Side-chain replacements in a minibinder against Csm2

The target was the archaeal CRISPR system Cms protein Csm2.

Target sequence: MKKVYDDRYRRDRENPRELIEKLLSDLNRPPWKEISKTDGYADKFSGTLRLNTTQLRKFFDTVKNINDKLSSGKSWEEVEGEVWRLIPALKYAKARGLCDDHFVNFVEKGLGKVSRSSNKEEAFKNFAKIFEAVVAYSKYRGK

Starting binder sequence: DEADEDDDKFYHQELLGNYNMQLYKEVRRAGDSDAARVEAERLRRAAIANFREALDAYRRARRRRGLPPEPEEIESAEQSIRELQ

Backbone model:
Amino acid sequence: MKKVYDDRYRRDRENPRELIEKLLSDLNRPPWKEISKTDGYADKFSGTLRLNTTQLRKFFDTVKNINDKLSSGKSWEEVEGEVWRLIPALKYAKARGLCDDHFVNFVEKGLGKVSRSSNKEEAFKNFAKIFEAVVAYSKYRGK
Amino acid sequence: DEADEDDDKFYHQELLGNYNMQLYKEVRRAGDSDAARVEAERLRRAAIANFREALDAYRRARRRRGLPPEPEEIESAEQSIRELQ
Repeated sequence: MKKVYDDRYRRDRENPRELIEKLLSDLNRPPWKEISKTDGYADKFSGTLRLNTTQLRKFFDTVKNINDKLSSGKSWEEVEGEVWRLIPALKYAKARGLCDDHFVNFVEKGLGKVSRSSNKEEAFKNFAKIFEAVVAYSKYRGK
Repeated sequence: DEADEDDDKFYHQELLGNYNMQLYKEVRRAGDSDAARVEAERLRRAAIANFREALDAYRRARRRRGLPPEPEEIESAEQSIRELQ
């Protein structure tokens, strides 16, 4: 975490890749307190992002809708097609300049961990909550 | 750094593979016209190429970091290739 000392930097400038690893460290049992708190992982990660939350509302709503279906009892197989369609949507958002590579990396690594999970429904629901925290902090920062 | 770039490529290509494989399954379910068969074959080949590139990128990233491959991290992509062949 701490840089080789070539500056008078605040030690609080954290690597986005490290924050993504912390956010996604365990999709079965996320460290919710550290993720959600002020100056926690979601707050800090949101600070690294260039993210147009207004123009991405539909993308965010799609993640929420998938989570709602899973929470209502639908199986992974019933939502899987909607999950994978997030990928071209994410690439399109990036191409339009609505998000940056750190956001793309976060979503792709999260979905990758979901796809490899032994309990994909629970993993996606937890990813969706982490995702919502990142978006909420991004909106709070005026993004 | 090059290892980070290869790691990013692993995730990106793996997910494109999953997307193309999903489209392949949908085209197969929708019908068996000549056009559907041509499109399904295109999607099958694209998905295999995505998963193969993902595995190559993963292995490069592990090598650059001096780490052995972890079988559980690549098992899903390898299984997907077998199913598509």

All structures and binding changes described here came from a computational model, and none was measured.

Round 1 tested N18R in the first helix of the binder, where Asn18 rested against Trp84 of the target. The replacement was predicted to destabilize the complex severely, and the starting design was kept. No reliable binding arrangement emerged for the variant, so its contacts could not explain the result.

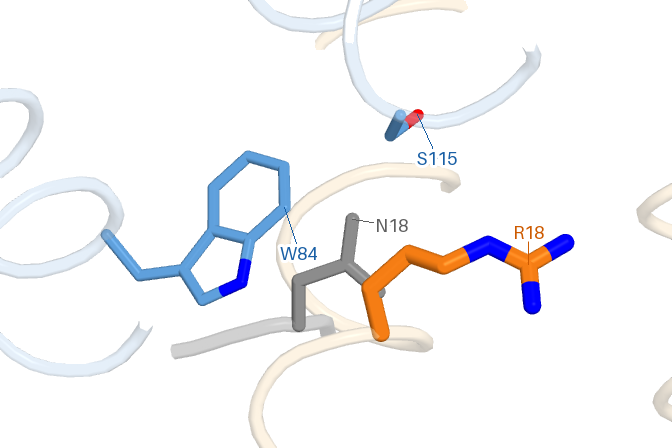
N18R is shown near Trp84 and Ser115, with the old side chain in gray, the new one in orange and target residues in blue. Only one of the repeated predictions is pictured each time, with dashes for its possible hydrogen bonds; the text goes by what most predictions agree on, which may be fewer bonds.

Round 2 introduced L15M, also in the first helix. Leu15 lay against a largely nonpolar patch formed by target residues Trp84, Ile87, Glu108 and Leu111. This change was predicted to stabilize the complex, and the variant became the best design so far. Met15 kept those contacts and also reached the target's Gly112. Methionine is unbranched and more flexible than leucine, which may have let it follow the surface more closely.

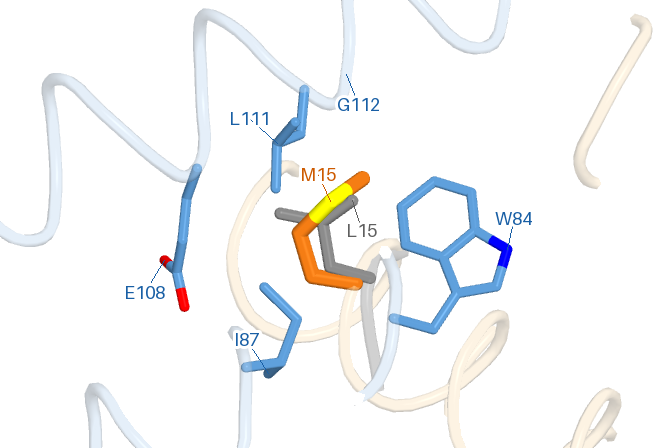
L15M is shown with target residues Trp84, Ile87, Glu108, Leu111 and Gly112.

In round 3, M15Y was combined with Y19I. Met15 occupied the patch just described, while Tyr19, one helical turn along, covered the target's Trp84, Arg85 and Pro88. A large destabilization was predicted relative to the best design so far, and the variant could not be placed with confidence. A rigid ring may have crowded position 15, or isoleucine may have covered too little surface at position 19, but the two effects could not be separated.

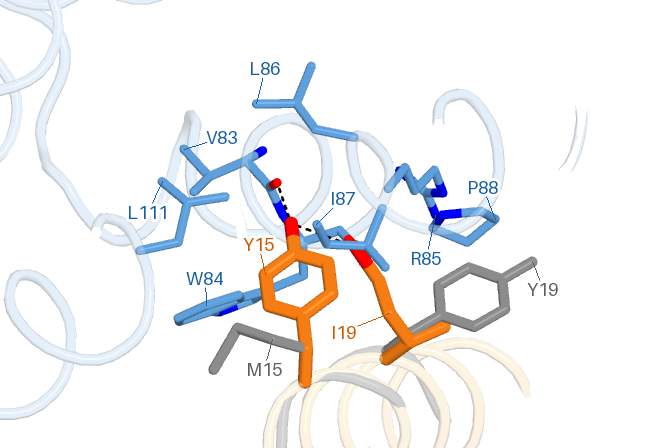
M15Y and Y19I are shown with target residues including Trp84, Arg85, Ile87, Pro88 and Leu111.

Round 4 paired D4E with H12Y in the first helix. Asp4 formed a salt bridge with the target's Arg17, and His12 lay against its Lys91 and Glu108, hydrogen bonding to both. The pair was predicted to destabilize the complex greatly and was dropped. The model found no dependable binding mode. Glutamate preserved the charge at position 4, so the larger ring at position 12 was a plausible cause, although it was not tested alone.

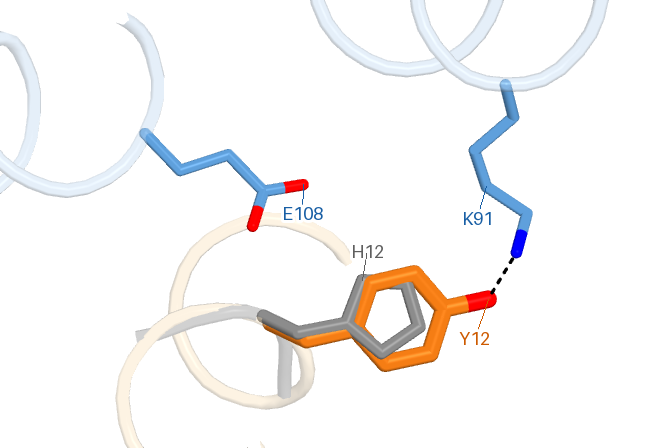
H12Y is shown beside target residues Lys91 and Glu108.

Round 5 made the replacement E14W, at a first-helix glutamate that formed a salt bridge with the target's Arg116. The complex was predicted to be far less stable. Trp14 lay against Arg116 and hydrogen bonded to the target's Ser115. Elsewhere, the binder's Glu73 paired with Arg116, and Met15 lost contact with Gly112. The new interactions apparently did not make up for the original charge pair.

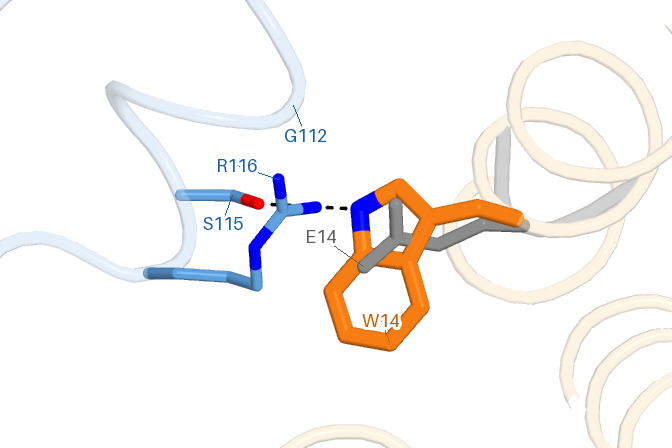
E14W is shown with target residues Gly112, Ser115 and Arg116.

Round 6 tested E14D, again replacing the glutamate paired with Arg116. This too was predicted to destabilize the complex strongly, and Glu14 was retained. Asp14 made only marginal contact with the arginine. Aspartate carries the same charge on a side chain one methylene group shorter, so the position seemed to require reach as well as negative charge.

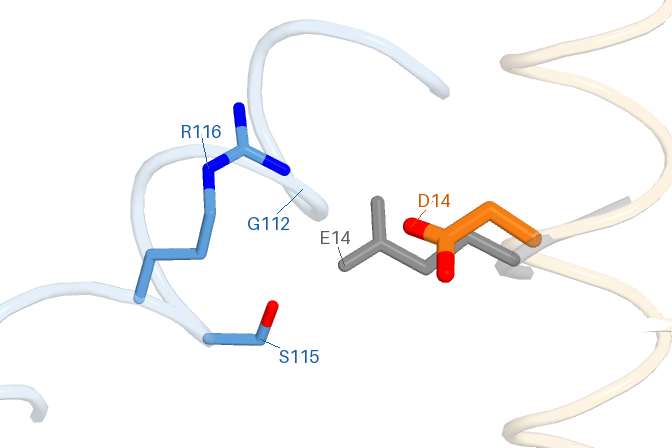
E14D is shown with target residues Gly112, Ser115 and Arg116.

In round 7, L23F altered a first-helix leucine that only grazed the target's Arg85. The model predicted a less stable complex, and the replacement was not kept. Phe23 made similarly little contact with Arg85. The ring thus brought no evident gain in packing, but the contacts did not account for the loss.

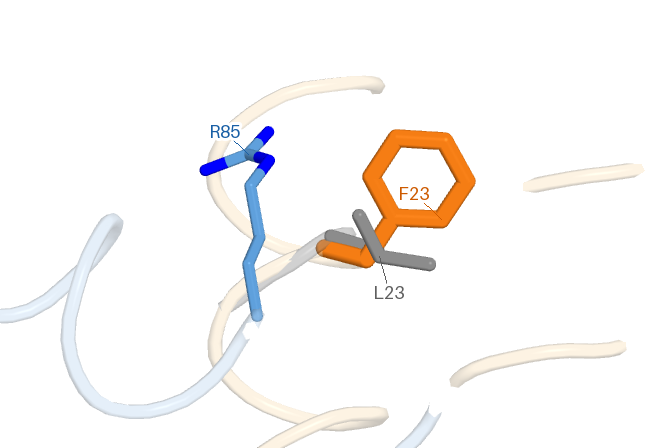
L23F is shown near the target's Arg85.

Round 8 combined Y11K and E26T, both in the first helix. Tyr11 rested on the target's Lys109, and Glu26 formed a salt bridge with its Arg85. Together they were predicted to destabilize the complex substantially, and no trustworthy arrangement was obtained. The pair put a positive charge beside a lysine and removed the acidic partner of an arginine. Either change could have weakened the attraction to this basic surface.

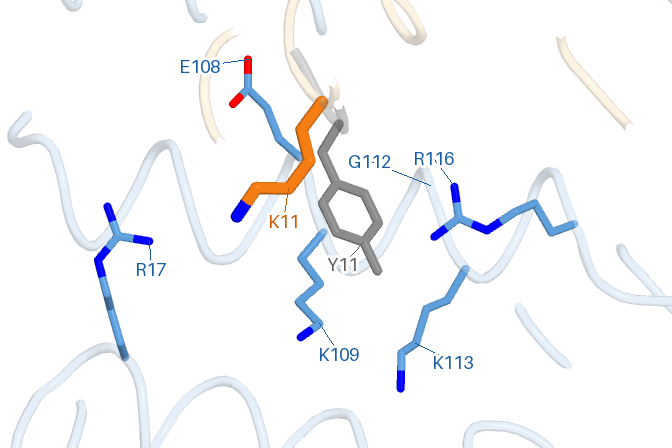
Y11K is shown with target residues including Glu108, Lys109, Lys113 and Arg116.

Round 9 introduced F10R and Y11R. In the binder's first helix, Phe10 brushed the target's Arg116 and Tyr11 lay on its Lys109. The prediction was a large loss of stability, so neither was carried forward. The binder shifted on the target, and neither arginine held a persistent contact. His12 lost its hydrogen bond to Glu108, Met15 left Gly112, and Tyr19 left Arg85. Repulsion between the added positive charges and the target's basic residues probably contributed to the displacement.

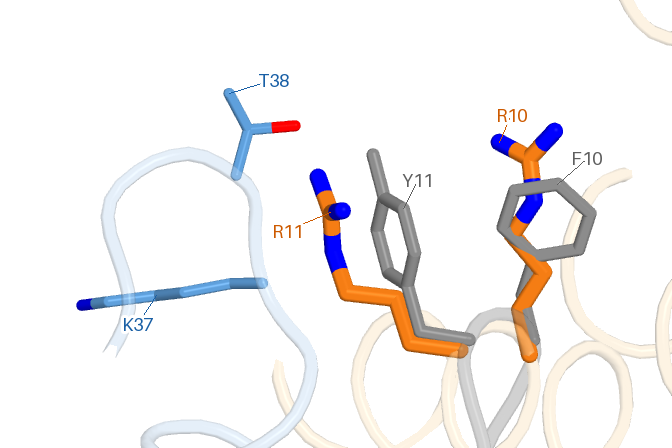
F10R and Y11R are shown near target residues Lys37 and Thr38, with the old binder laid onto the new pose.

In round 10, H12L was made together with M15F. His12 hydrogen bonded to the target's Lys91 and Glu108, and Met15 filled the patch beside its Trp84. The variant was predicted to destabilize the complex severely and had no convincing placement. Leucine cannot make the side-chain hydrogen bonds of histidine, and phenylalanine may have been too bulky at position 15. As in round 3, the aromatic ring came with another replacement and could not be blamed alone.

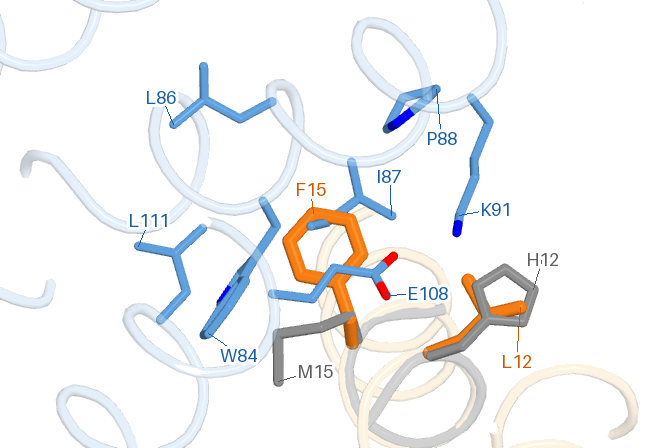
H12L and M15F are shown with target residues including Trp84, Ile87, Lys91, Glu108 and Leu111, with the variant laid onto the earlier design's pose.

Round 11 tested N18Y, replacing the asparagine that touched the target's Trp84. Predicted stability was essentially unchanged, and the round 2 variant remained the best design so far. Tyr18 contacted both Trp84 and Ser115, while Met15 lost its contact with Gly112. The gain and the loss may have offset each other.

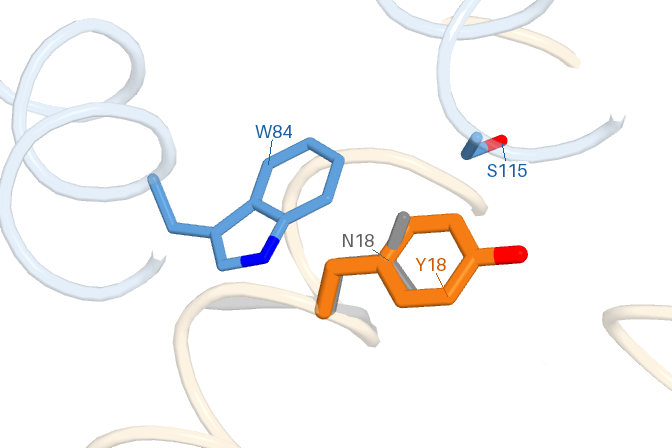
N18Y is shown with target residues Trp84 and Ser115.

Round 12 combined Y11D with N18R, at the residues resting on the target's Lys109 and Trp84, respectively. The pair was predicted to stabilize the complex, and both replacements joined Met15 in the best design so far. Asp11 stayed against Lys109 and added a salt bridge to it, while Arg18 lay on Trp84. The charge pair offered a plausible explanation, and arginine can also interact favorably with an aromatic ring. However, Y11D was never tested alone. Because N18R had fared very poorly in round 1, its effect appeared to depend on the surrounding sequence, which now included Asp11 and Met15.

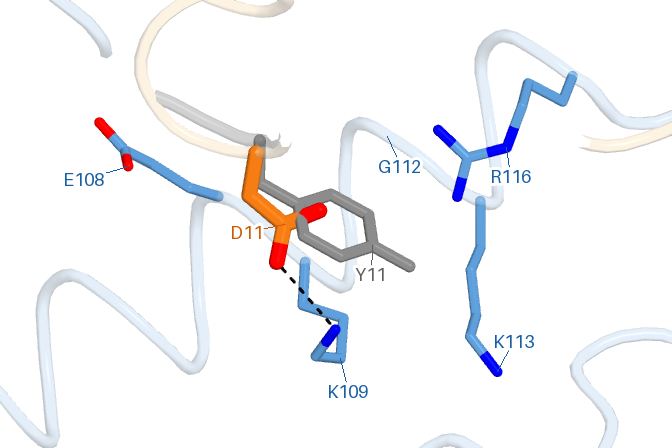
Y11D is shown with target residues including Glu108, Lys109, Lys113 and Arg116.

In round 13, V27A shortened a first-helix side chain that had no consistent contact with the target. It was predicted neither to stabilize nor to destabilize the complex appreciably, and was not adopted. Ala27 also stayed clear of the target. His12 no longer packed against Glu108, with no apparent overall cost.

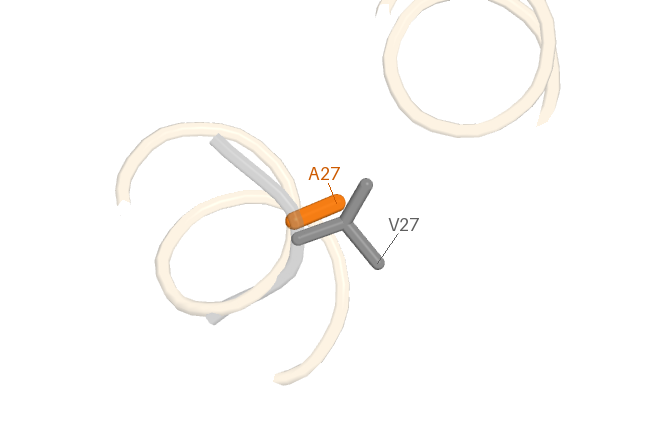
V27A is shown, with no target residue close enough to be drawn.

Round 14 tested A54S in the binder's second helix, where Ala54 made no lasting contact with the target. The complex was predicted to be about as stable as before, and Ala54 was kept. Ser54 likewise lay outside the interface. Elsewhere, the binder's Glu14 hydrogen bonded to Ser115, its Glu73 formed a salt bridge with Arg116, and its Ser76 touched that arginine. These additional contacts brought no predicted benefit.

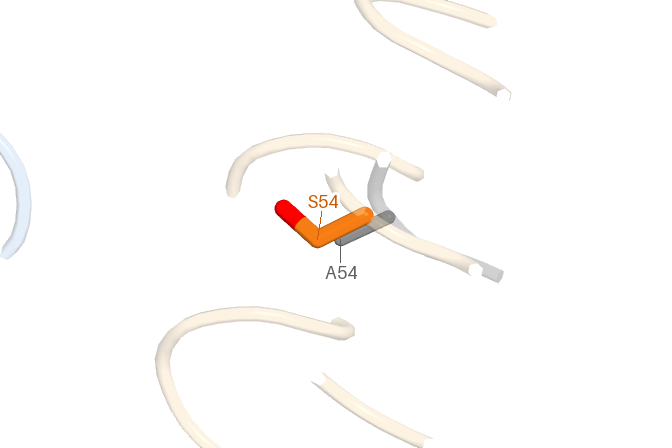
A54S is shown, with no target residue near enough to appear.

Round 15 combined M15L with V27A, restoring leucine at the patch beside the target's Trp84 and shortening a valine outside the interface. This combination was predicted to destabilize the complex and was set aside. Leu15 touched the same residues as methionine, including Gly112. The binder's Asp8 gained a salt bridge with Lys109, Asp11 gained one with Arg116, and Phe10 settled against Arg116, while Gln22 lost contact with Trp84. Since V27A alone had been neutral, M15L was the likelier cause. Reaching Gly112 therefore did not seem to explain methionine's advantage fully.

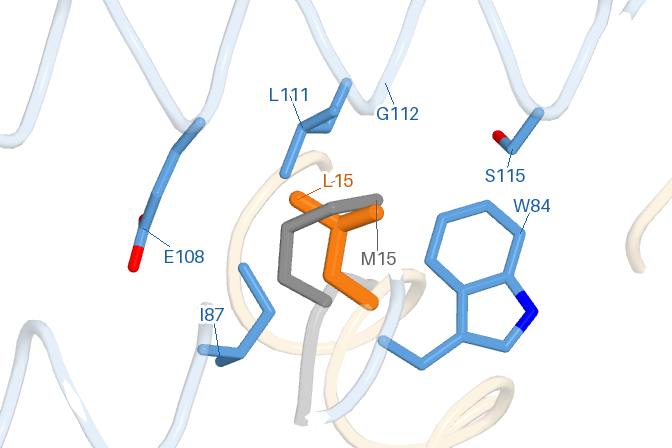
M15L is shown with target residues including Trp84, Ile87, Leu111 and Gly112.

Round 16 made the replacement R18Y, at the arginine lying on the target's Trp84. Destabilization was predicted, and Arg18 stayed. Tyr18 touched Trp84 and Ser115, as it had in round 11, so wider contact did not mean better predicted binding. With Asp11 present, arginine may have offered a cation–aromatic interaction or a balance of charge that tyrosine could not.

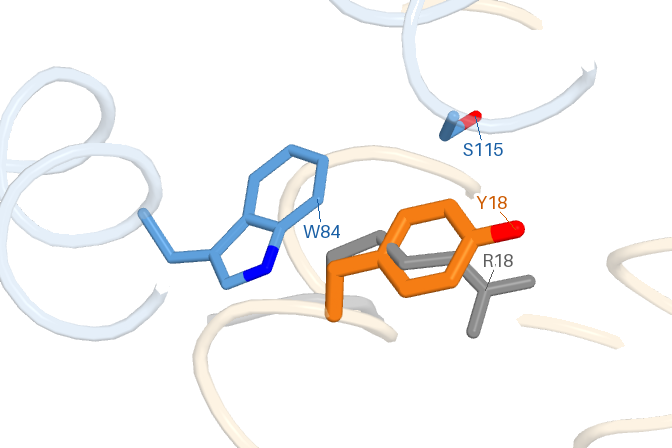
R18Y is shown with target residues Trp84 and Ser115.

In round 17, E14K reversed the charge of the glutamate paired with the target's Arg116. The replacement was predicted to destabilize the complex greatly, and the binder could not be positioned reliably. Lysine would remove the salt bridge and bring like charges together. With the tryptophan and aspartate results, this suggested that position 14 needed a long acidic side chain.

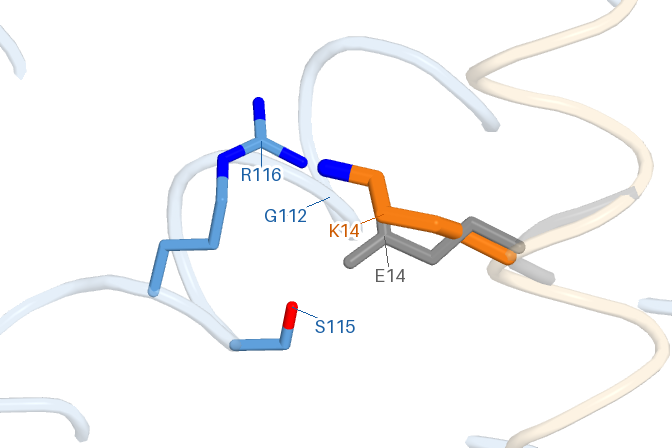
E14K is shown with target residues Gly112, Ser115 and Arg116, with the variant laid onto the earlier design's pose.

Round 18 paired M15L with V38A. Met15 sat in the patch beside the target's Trp84, whereas Val38, in the second helix, had no regular contact with the target. The variant was predicted to form a less stable complex and was not kept. Leu15 retained Trp84, Ile87, Glu108 and Leu111 but lost Gly112. The binder's Phe10 and Glu14 packed against Arg116, and Asp11 formed a salt bridge with it. The outcome agreed with the preference for methionine in rounds 2 and 15, although a contribution from V38A could not be excluded.

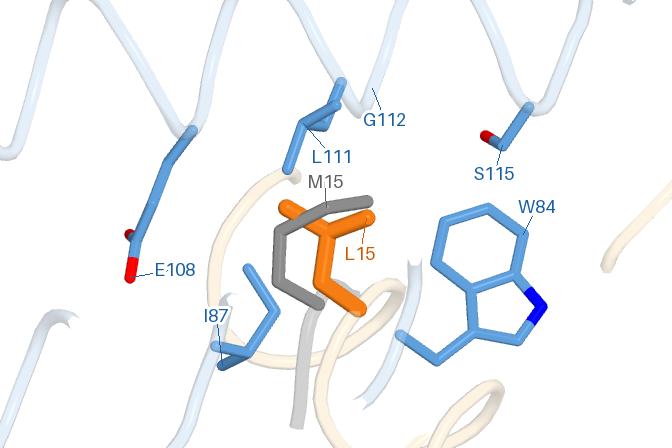
M15L is shown with target residues including Trp84, Ile87, Glu108 and Leu111.

The best design overall was the round 12 variant, carrying Y11D, L15M and N18R. Its interface was modelled with confidence, and its complex was predicted to be far more stable than that of the starting design.

Final binder sequence: DEADEDDDKFDHQEMLGRYNMQLYKEVRRAGDSDAARVEAERLRRAAIANFREALDAYRRARRRRGLPPEPEEIESAEQSIRELQ

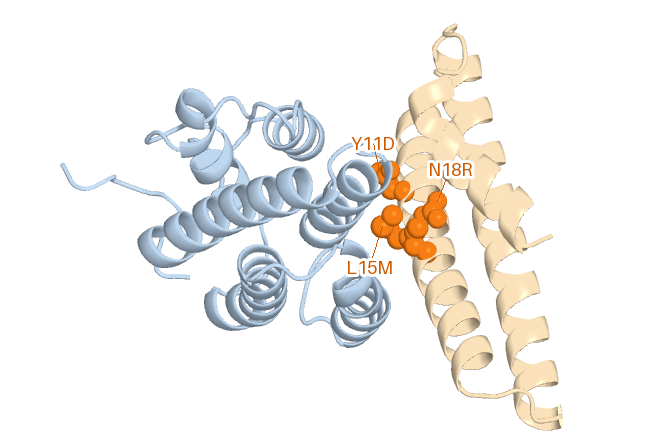
The final complex is shown with the target in pale blue, the binder in pale orange and the side chains that differ from the start as orange spheres.

Overall, the predictions favored a binder whose first helix covered the surface around the target's Trp84 and met the surrounding basic residues with acidic side chains. At the center, flexible, nonpolar Met15 was preferred to leucine against Trp84, Ile87 and Leu111. Tyr19 spread its ring over Trp84, Arg85 and Pro88, Gln22 lay against Gly81 and Trp84, and His12 supplied a hydrogen bond to Glu108. Arginine at position 18 was favored on Trp84, but only in the design containing Asp11 and Met15.

Around this center, the binder's Asp4 and Asp8 paired with the target's Arg17, Asp11 with Lys109, Glu14 with Arg116, and Glu26 with Arg85. The clearest requirement was for glutamate at position 14, where shorter, aromatic and positive replacements all greatly lowered predicted stability. The predictions also disfavored phenylalanine at position 23. On the less certain evidence of paired replacements, they argued against positive charges at positions 10 and 11, aromatic rings at position 15, and the removal of His12, Tyr19 or Glu26. Small changes away from the interface, at positions 27 and 54, offered no predicted gain.